Side-chain preferences of a nanobody at a mixed polar and nonpolar surface

A binder for this site on pyridoxamine 5'-phosphate oxidase from Arsenophonus nasoniae faces helices and loops in which leucines and isoleucines lie among amides and charged groups. It must cover nonpolar surface while finding partners for any polar groups it takes away from water. The binder here is a nanobody (VHH). All structures and outcomes are computational predictions, judged at the interface, and none is measured.

The target sequence is: MNHIKKLRELPVLEGTFERIDFNYIPDNPQELFIKWLNEAIQNKCRNPHAMTVSTISEDGFPDARILILKNIDNRGWHFAIKSNSRKGRQIIKNKAVTLSFYWSSMERQVKIIGEANEIKNSESRTDFQERSKESKIASIASKQSEILHSEFELNEKIKYAKKLLETDYNYVPDEWKVFAVKPISVEFWQGHQNRLHDRVKYISLDNDNWKKNRLWP

The starting nanobody is: QVQLVESGGGLVQAGGSLRLSCAASGRTYLIKLMGWFRQAQGKEREFVATINLSGGTTYYTNSVKGRFTISRDDATNTVYLQMNSLKPEDTAIYYCAASFFSLGSGYYRASGYIYWGQGTQVTVSS

In silico complex, binder last:
Amino acid sequence: MNHIKKLRELPVLEGTFERIDFNYIPDNPQELFIKWLNEAIQNKCRNPHAMTVSTISEDGFPDARILILKNIDNRGWHFAIKSNSRKGRQIIKNKAVTLSFYWSSMERQVKIIGEANEIKNSESRTDFQERSKESKIASIASKQSEILHSEFELNEKIKYAKKLLETDYNYVPDEWKVFAVKPISVEFWQGHQNRLHDRVKYISLDNDNWKKNRLWP
Amino acid sequence: QVQLVESGGGLVQAGGSLRLSCAASGRTYLIKLMGWFRQAQGKEREFVATINLSGGTTYYTNSVKGRFTISRDDATNTVYLQMNSLKPEDTAIYYCAASFFSLGSGYYRASGYIYWGQGTQVTVSS
Repeated sequence: MNHIKKLRELPVLEGTFERIDFNYIPDNPQELFIKWLNEAIQNKCRNPHAMTVSTISEDGFPDARILILKNIDNRGWHFAIKSNSRKGRQIIKNKAVTLSFYWSSMERQVKIIGEANEIKNSESRTDFQERSKESKIASIASKQSEILHSEFELNEKIKYAKKLLETDYNYVPDEWKVFAVKPISVEFWQGHQNRLHDRVKYISLDNDNWKKNRLWP
Repeated sequence: QVQLVESGGGLVQAGGSLRLSCAASGRTYLIKLMGWFRQAQGKEREFVATINLSGGTTYYTNSVKGRFTISRDDATNTVYLQMNSLKPEDTAIYYCAASFFSLGSGYYRASGYIYWGQGTQVTVSS
């Protein structure tokens, strides 16, 4: 007898969650985002700085992967990629991106629609240099998005990366780039067991001004 | 996790100087912004100074510009606040704070800082 039958039997929206107070929402969506991220950290959500980055492929299809939030400043939300990777080529051709956060234990989502712009090379180099040795080795060794033909090739690339860092511990690949996503809109979603979810959307009016709208659940 | 420990507070005469220290431990490589807030008795916590650990850019609230200097020692993961020409109005508990983000123009907002020290008392007598 098959004991696994239906996805709808998996539990969702369990618990009681704090409501959005629509009378006291920050005017700047970055302030609300940072508040929610800090709460996710304090609530011990797994990988709270991980986000889905959606890009537009050359064929016009959405493409997506998980990346790590690197920073937030006036330029927006930052992430790092190799410029010669598939996602790097897609962003260079079309800078429109969506960033999506999901903090499942709190039933919260954030969606940022915007444009990814490369920041100064000196800042991208600093970002790489701050990585762990293991992370640097993995990044240098990988021919990201290419077919790996053998375990031998992988091991040789790892050996090369280790030797490179031993001889030049400040080495940074030229293709390592940090992008900042300048937001066009930012949407916050708070789930509730009764399905009457709280939603607020910020729409950019100019550099530091935002229109806030409460959305239907 | 990151832990912040302040030191260097005390009693000083108006016009005097103190140097506060904030030693960071734990996963300090994640910190981009480290700085100082203060809270006088019966008042809300207010921004004093902060430093961006990537580029060394410093920021100050207007009432301390020219008198206070924030600096860092990366070898010891320590940030200093040199406070000169102290006034009785500078009397407060001084808190070290750290953020994962550089925050841009939002550097003065306490909500941008996730880690906080226990505070060190600074008392300036007239």

Numbering runs sequentially along each chain and follows no antibody scheme. Every replacement is in the binder, within CDR3 unless stated otherwise. Each mutant is compared with the baseline, the best design up to that point.

The first mutant combines Ser54 to Arg in CDR2, Phe101 to Gln and Leu103 to His. Ser54 grazes target Glu130, Phe101 rests against target Ile34, Leu37, Leu69, Asn71 and Ile72, and Leu103 shares a backbone hydrogen bond with that Ile72. This variant suffers a large loss of predicted affinity. No reliable binding pose emerges. Putting an amide on a nonpolar patch is a plausible cause, though the three effects cannot be separated.

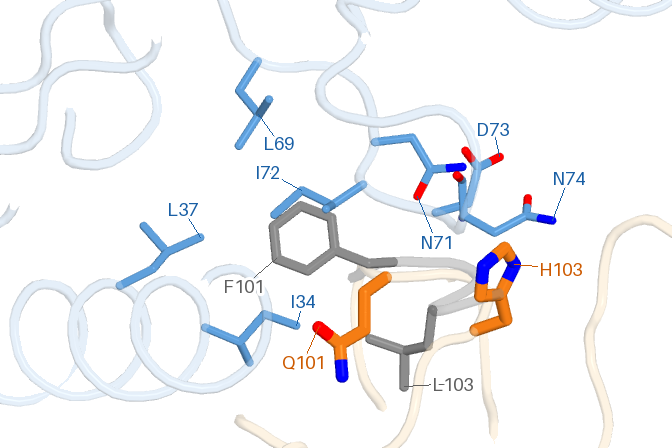
Phe101 to Gln and Leu103 to His near target Leu37, Asn71 and Ile72, with old side chains gray, new ones orange and target residues blue. Only one of the repeated predictions is pictured each time, with dashes for its possible hydrogen bonds; the description keeps to bonds found in a majority of the models.

The next replacement is Gly106 to Leu, where glycine makes no lasting contact. Under this change, predicted binding is better, and the mutant becomes the baseline. Leucine lies against target Gln30 and Glu31, and binder Ser111 gains a hydrogen bond to that glutamate. The added side chain probably covers the methylene groups of these polar residues.

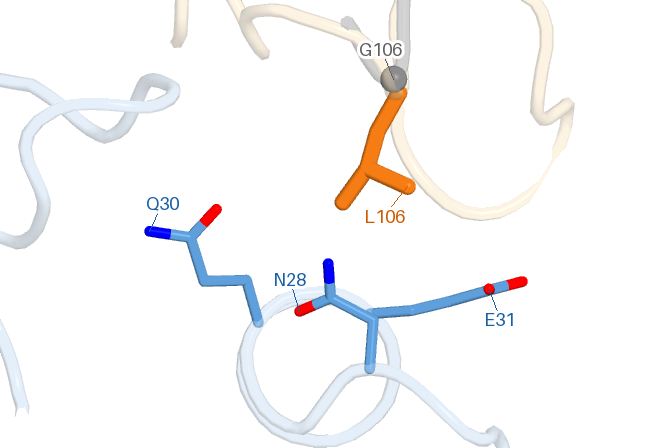
Gly106 to Leu beside target Asn28, Gln30 and Glu31.

Phe101 to Ser, Leu106 to Tyr and Ile114 to Thr alter residues that meet the target around Leu37, at Gln30 and Glu31, and at Asn38 and Ile41, respectively. Following these replacements, the binder is expected to bind far less tightly. It cannot be placed with confidence, perhaps because serine and threonine offer too little nonpolar surface.

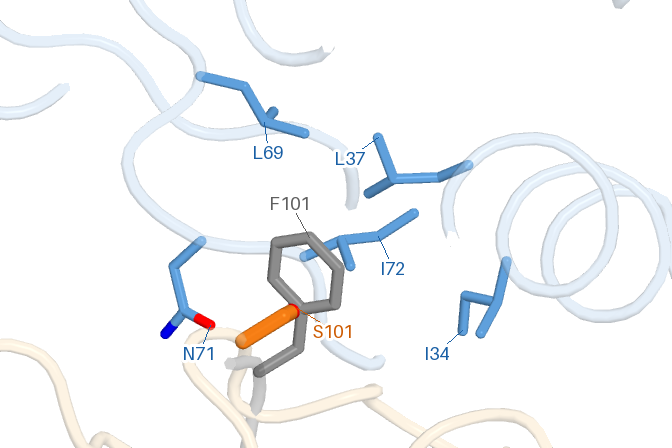
Phe101 to Ser among target Ile34, Leu37, Leu69 and Ile72.

Another mutant carries Ser54 to Trp, Gly104 to Glu and Ile114 to Val. On the target, the serine brushes Glu130, the glycine skims Ile72 through Asn74, and the isoleucine covers Asn38 and Ile41. Compared with the baseline, the combination is predicted to reduce affinity greatly. Trp54 meets target Thr126, Asp127 and Glu130, and Val114 adds target Gln42, but Glu104 finds no steady partner. Binder Lys32 in CDR1 loses its salt bridge to target Glu130, and binder Ser105 its hydrogen bonds to target Asn74. These losses may outweigh the added packing.

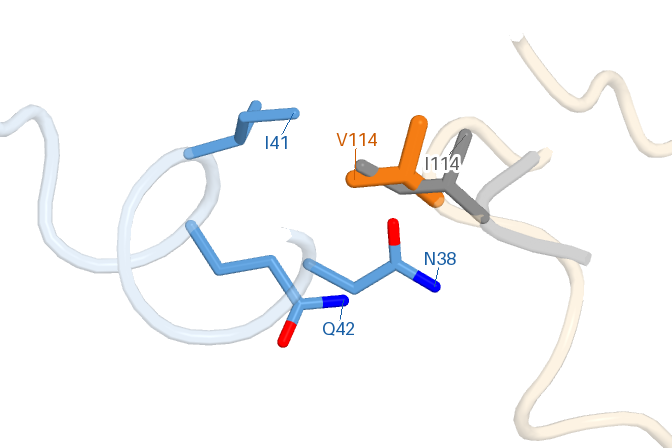
Ile114 to Val beside target Asn38, Ile41 and Gln42.

Ser102 to Asn, Leu103 to Arg and Arg109 to Gly change the residues that hydrogen-bond to target Asn71 and Ile72 and form a salt bridge with target Glu31. With these replacements, computed affinity falls steeply. There is no dependable pose to inspect, but disturbing several polar attachments together could explain the fall.

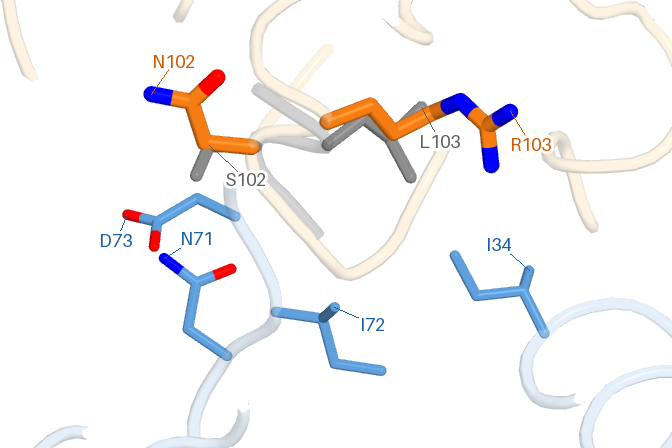
Leu103 to Arg and Ser102 to Asn, laid onto the earlier design's pose near target Asn71 and Ile72.

Gly112 to Phe enlarges a residue in faint contact with target Ile34 and Asn38. The prediction is a large decline from the baseline. The ring reaches target Gln30, Glu31 and Ile34, but the binder shifts. Despite new contacts elsewhere, its Leu103 and Ser105 lose their backbone hydrogen bonds to target Ile72 and Asn74. The ring apparently fits only by displacing the loop.

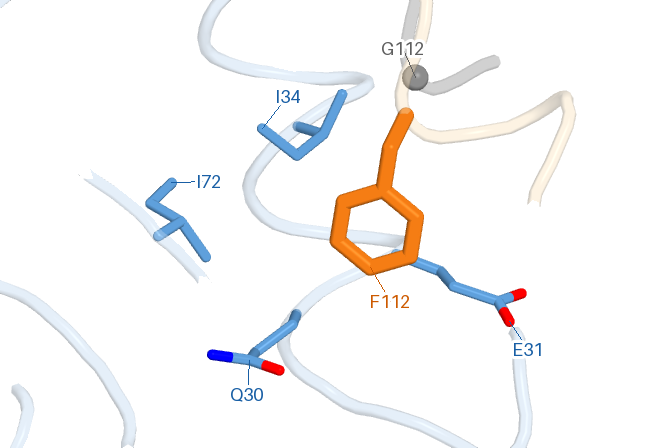
Gly112 to Phe near target Gln30, Glu31 and Ile34.

Gly104 to Lys, Arg109 to Ser and Ser111 to Arg come next. The glycine borders target Ile72 through Asn74, the other two engage target Glu31, and the Ser111 backbone also bonds to target Asn38. This variant loses much of its modelled affinity. Arg111 takes over the salt bridge as Ser109 loses contact, while Lys104 only grazes target Asn74, whose hydrogen bonds to binder Ser105 disappear. Relocating the charge seemingly cannot make up for that disruption.

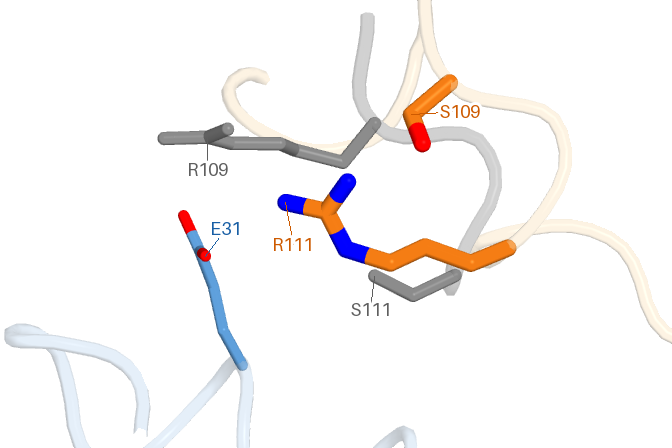
Ser111 to Arg and Arg109 to Ser around target Glu31.

The following mutant has Ser54 to Tyr, Ser102 to Asp and Tyr113 to Ser. Ser54 and Tyr113 lightly touch target Glu130 and Asn38, respectively, whereas Ser102 bonds to target Asn71 through both backbone and side chain. Under these replacements, predicted binding is far worse. No credible pose results, so the cause is uncertain, although a carboxylate may be poorly suited to the hydroxyl's place.

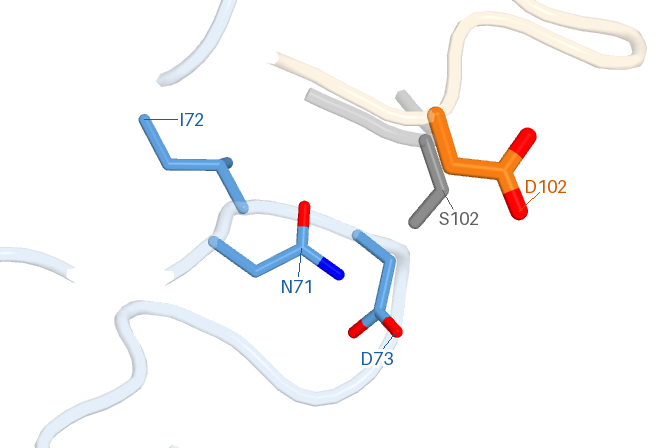
Ser102 to Asp, superimposed on the earlier design's pose beside target Asn71, Ile72 and Asp73.

Leu103 to Tyr alone alters the residue whose backbone pairs with target Ile72. Following it, the binder is expected to hold the target much less tightly, and its placement becomes unreliable. Tyrosine has the same backbone groups, so the larger side chain presumably keeps the loop from seating.

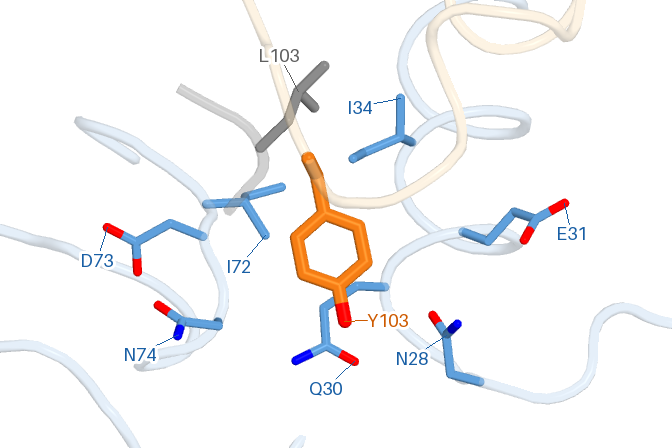
Leu103 to Tyr near target Gln30, Ile34 and Ile72.

Phe100 to Leu, Arg109 to Lys and Ser111 to Thr affect packing against target Ile41, the salt bridge to target Glu31, and hydrogen bonds to target Glu31 and Asn38, in that order. Together they are predicted to enhance affinity, and all three enter the baseline. Lys109 keeps the salt bridge, Thr111 keeps only the backbone bond to Asn38, Leu100 makes slight contact, and binder Ile114 extends to target Gln42. These contacts do not clearly explain the gain, and no single replacement can be credited.

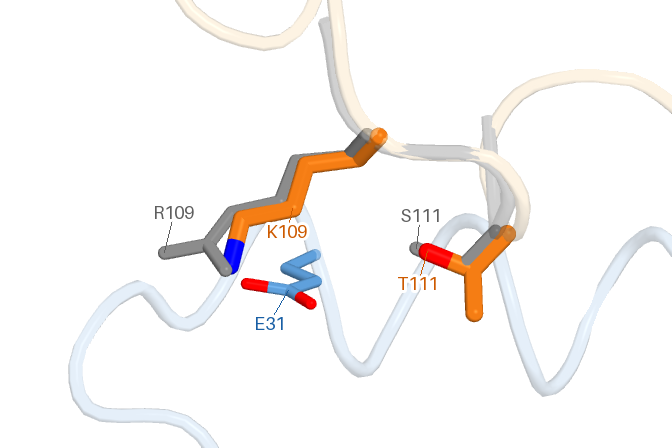
Ser111 to Thr and Arg109 to Lys around target Glu31.

Ala110 to Ile, Gly112 to Ala and Ile114 to Val follow. The alanine has no steady contact, the glycine skims target Ile34 and Asn38, and the isoleucine covers target Asn38, Ile41 and Gln42. With these replacements, computed affinity stays about where it was, and the baseline is retained. Ile110 and Ala112 add no contact, while Val114 preserves the packing and adds a backbone hydrogen bond to target Gln42. Modest size changes at the interface appear tolerable here.

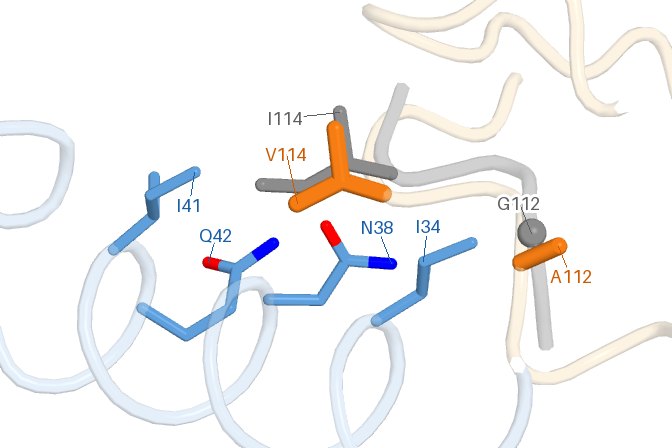
Ile114 to Val and Gly112 to Ala along target Ile34, Asn38, Ile41 and Gln42.

Thr111 to Tyr changes the residue whose backbone bonds to target Asn38. The predicted result is a decline from the baseline. Tyrosine lies against target Glu31 and Ile34, but that bond is gone, binder Leu106 loses its packing, and binder Ser105 loses its backbone bond to target Asn74. The ring may compete with Leu106 for space.

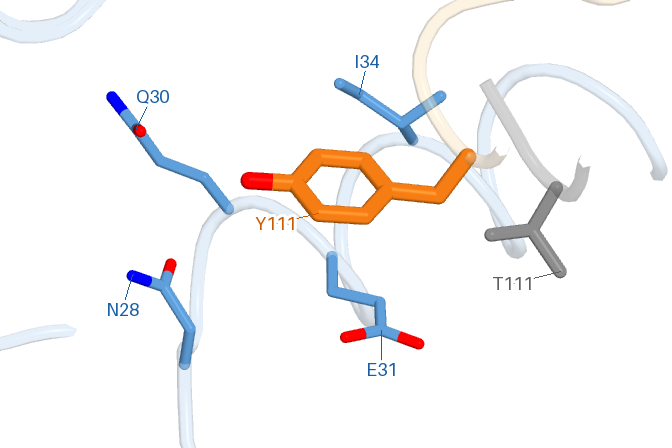
Thr111 to Tyr near target Gln30, Glu31 and Ile34.

Lys109 to Tyr, Gly112 to Met and Ile114 to Ala replace the charged partner of target Glu31, the glycine near target Ile34, and the side chain over target Ile41. This variant loses predicted affinity by a wide margin. Tyr109 touches the glutamate without a salt bridge, Ala114 merely brushes target Asn38, and Met112 meets the same residues as Phe112 did. Lost charge, lost packing and crowding could all contribute.

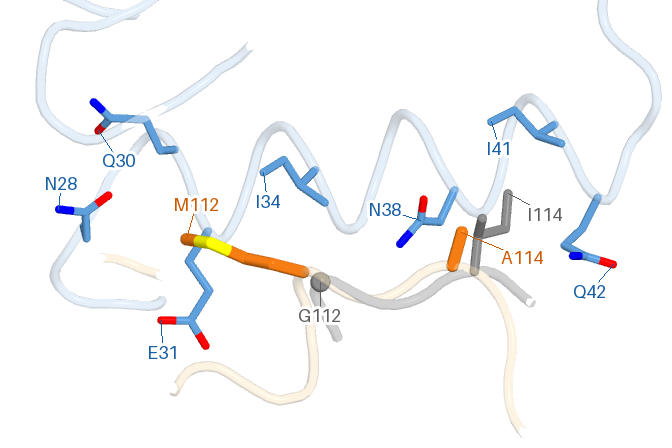
Gly112 to Met and Ile114 to Ala along target Glu31, Ile34, Asn38 and Ile41.

Tyr107 to Ile concerns a residue without persistent target contact. Under this replacement, modelled binding is essentially unaffected, and the baseline stands. Isoleucine also makes no steady contact, which probably explains the indifference.

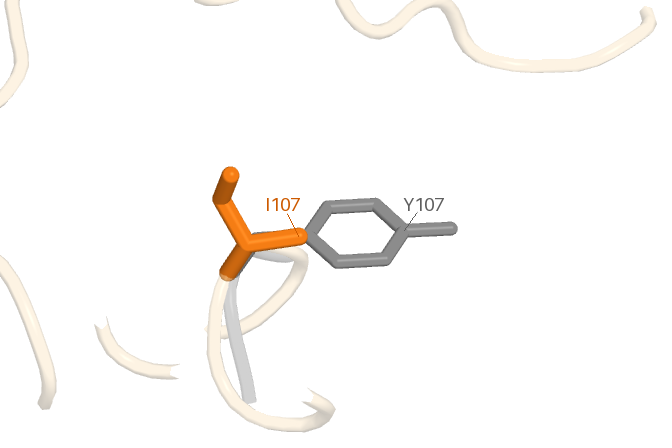
Tyr107 to Ile, with no target residue close enough to be drawn.

The best design overall carries Phe100 to Leu, Gly106 to Leu, Arg109 to Lys and Ser111 to Thr. It is predicted to bind far better than the starting nanobody, with a confidently modelled interface.

Its sequence is: QVQLVESGGGLVQAGGSLRLSCAASGRTYLIKLMGWFRQAQGKEREFVATINLSGGTTYYTNSVKGRFTISRDDATNTVYLQMNSLKPEDTAIYYCAASLFSLGSLYYKATGYIYWGQGTQVTVSS

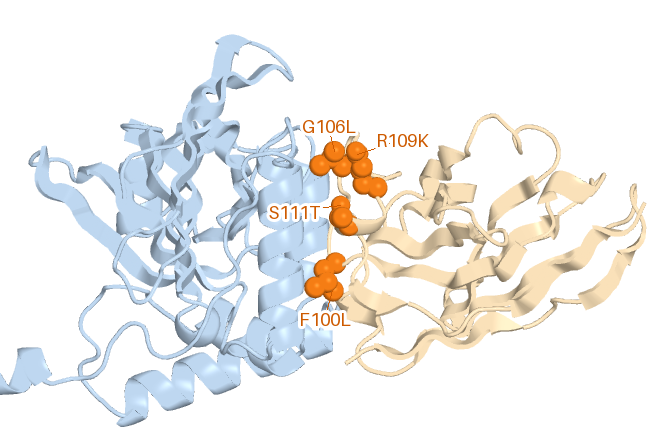
The final complex, with the target pale blue, the binder pale orange and side chains that differ from the start as orange spheres.

The predictions favor an interface carried by CDR3. Nonpolar side chains suit three places: Phe101 on target Leu37, Leu69 and Ile72, Leu106 on target Gln30 and Glu31, and isoleucine or perhaps valine at 114 near target Ile41. Lysine or arginine at binder position 109 complements target Glu31. Binder Ser102, Leu103, Ser105 and a small hydroxyl residue at 111 supply hydrogen bonds, largely through the backbone, to target Asn71, Ile72, Asn74 and Asn38, respectively.

The predictions disfavor aromatic bulk at binder positions 103, 111 and 112, with glycine or alanine suiting the last. Polar residues at 101 also fare poorly, although they appear only in combinations. Every weaker mutant that retains a pose loses some bonding between binder Ser105 and target Asn74, which suggests that extra packing helps only when the loop's hydrogen bonds to that part of the target survive.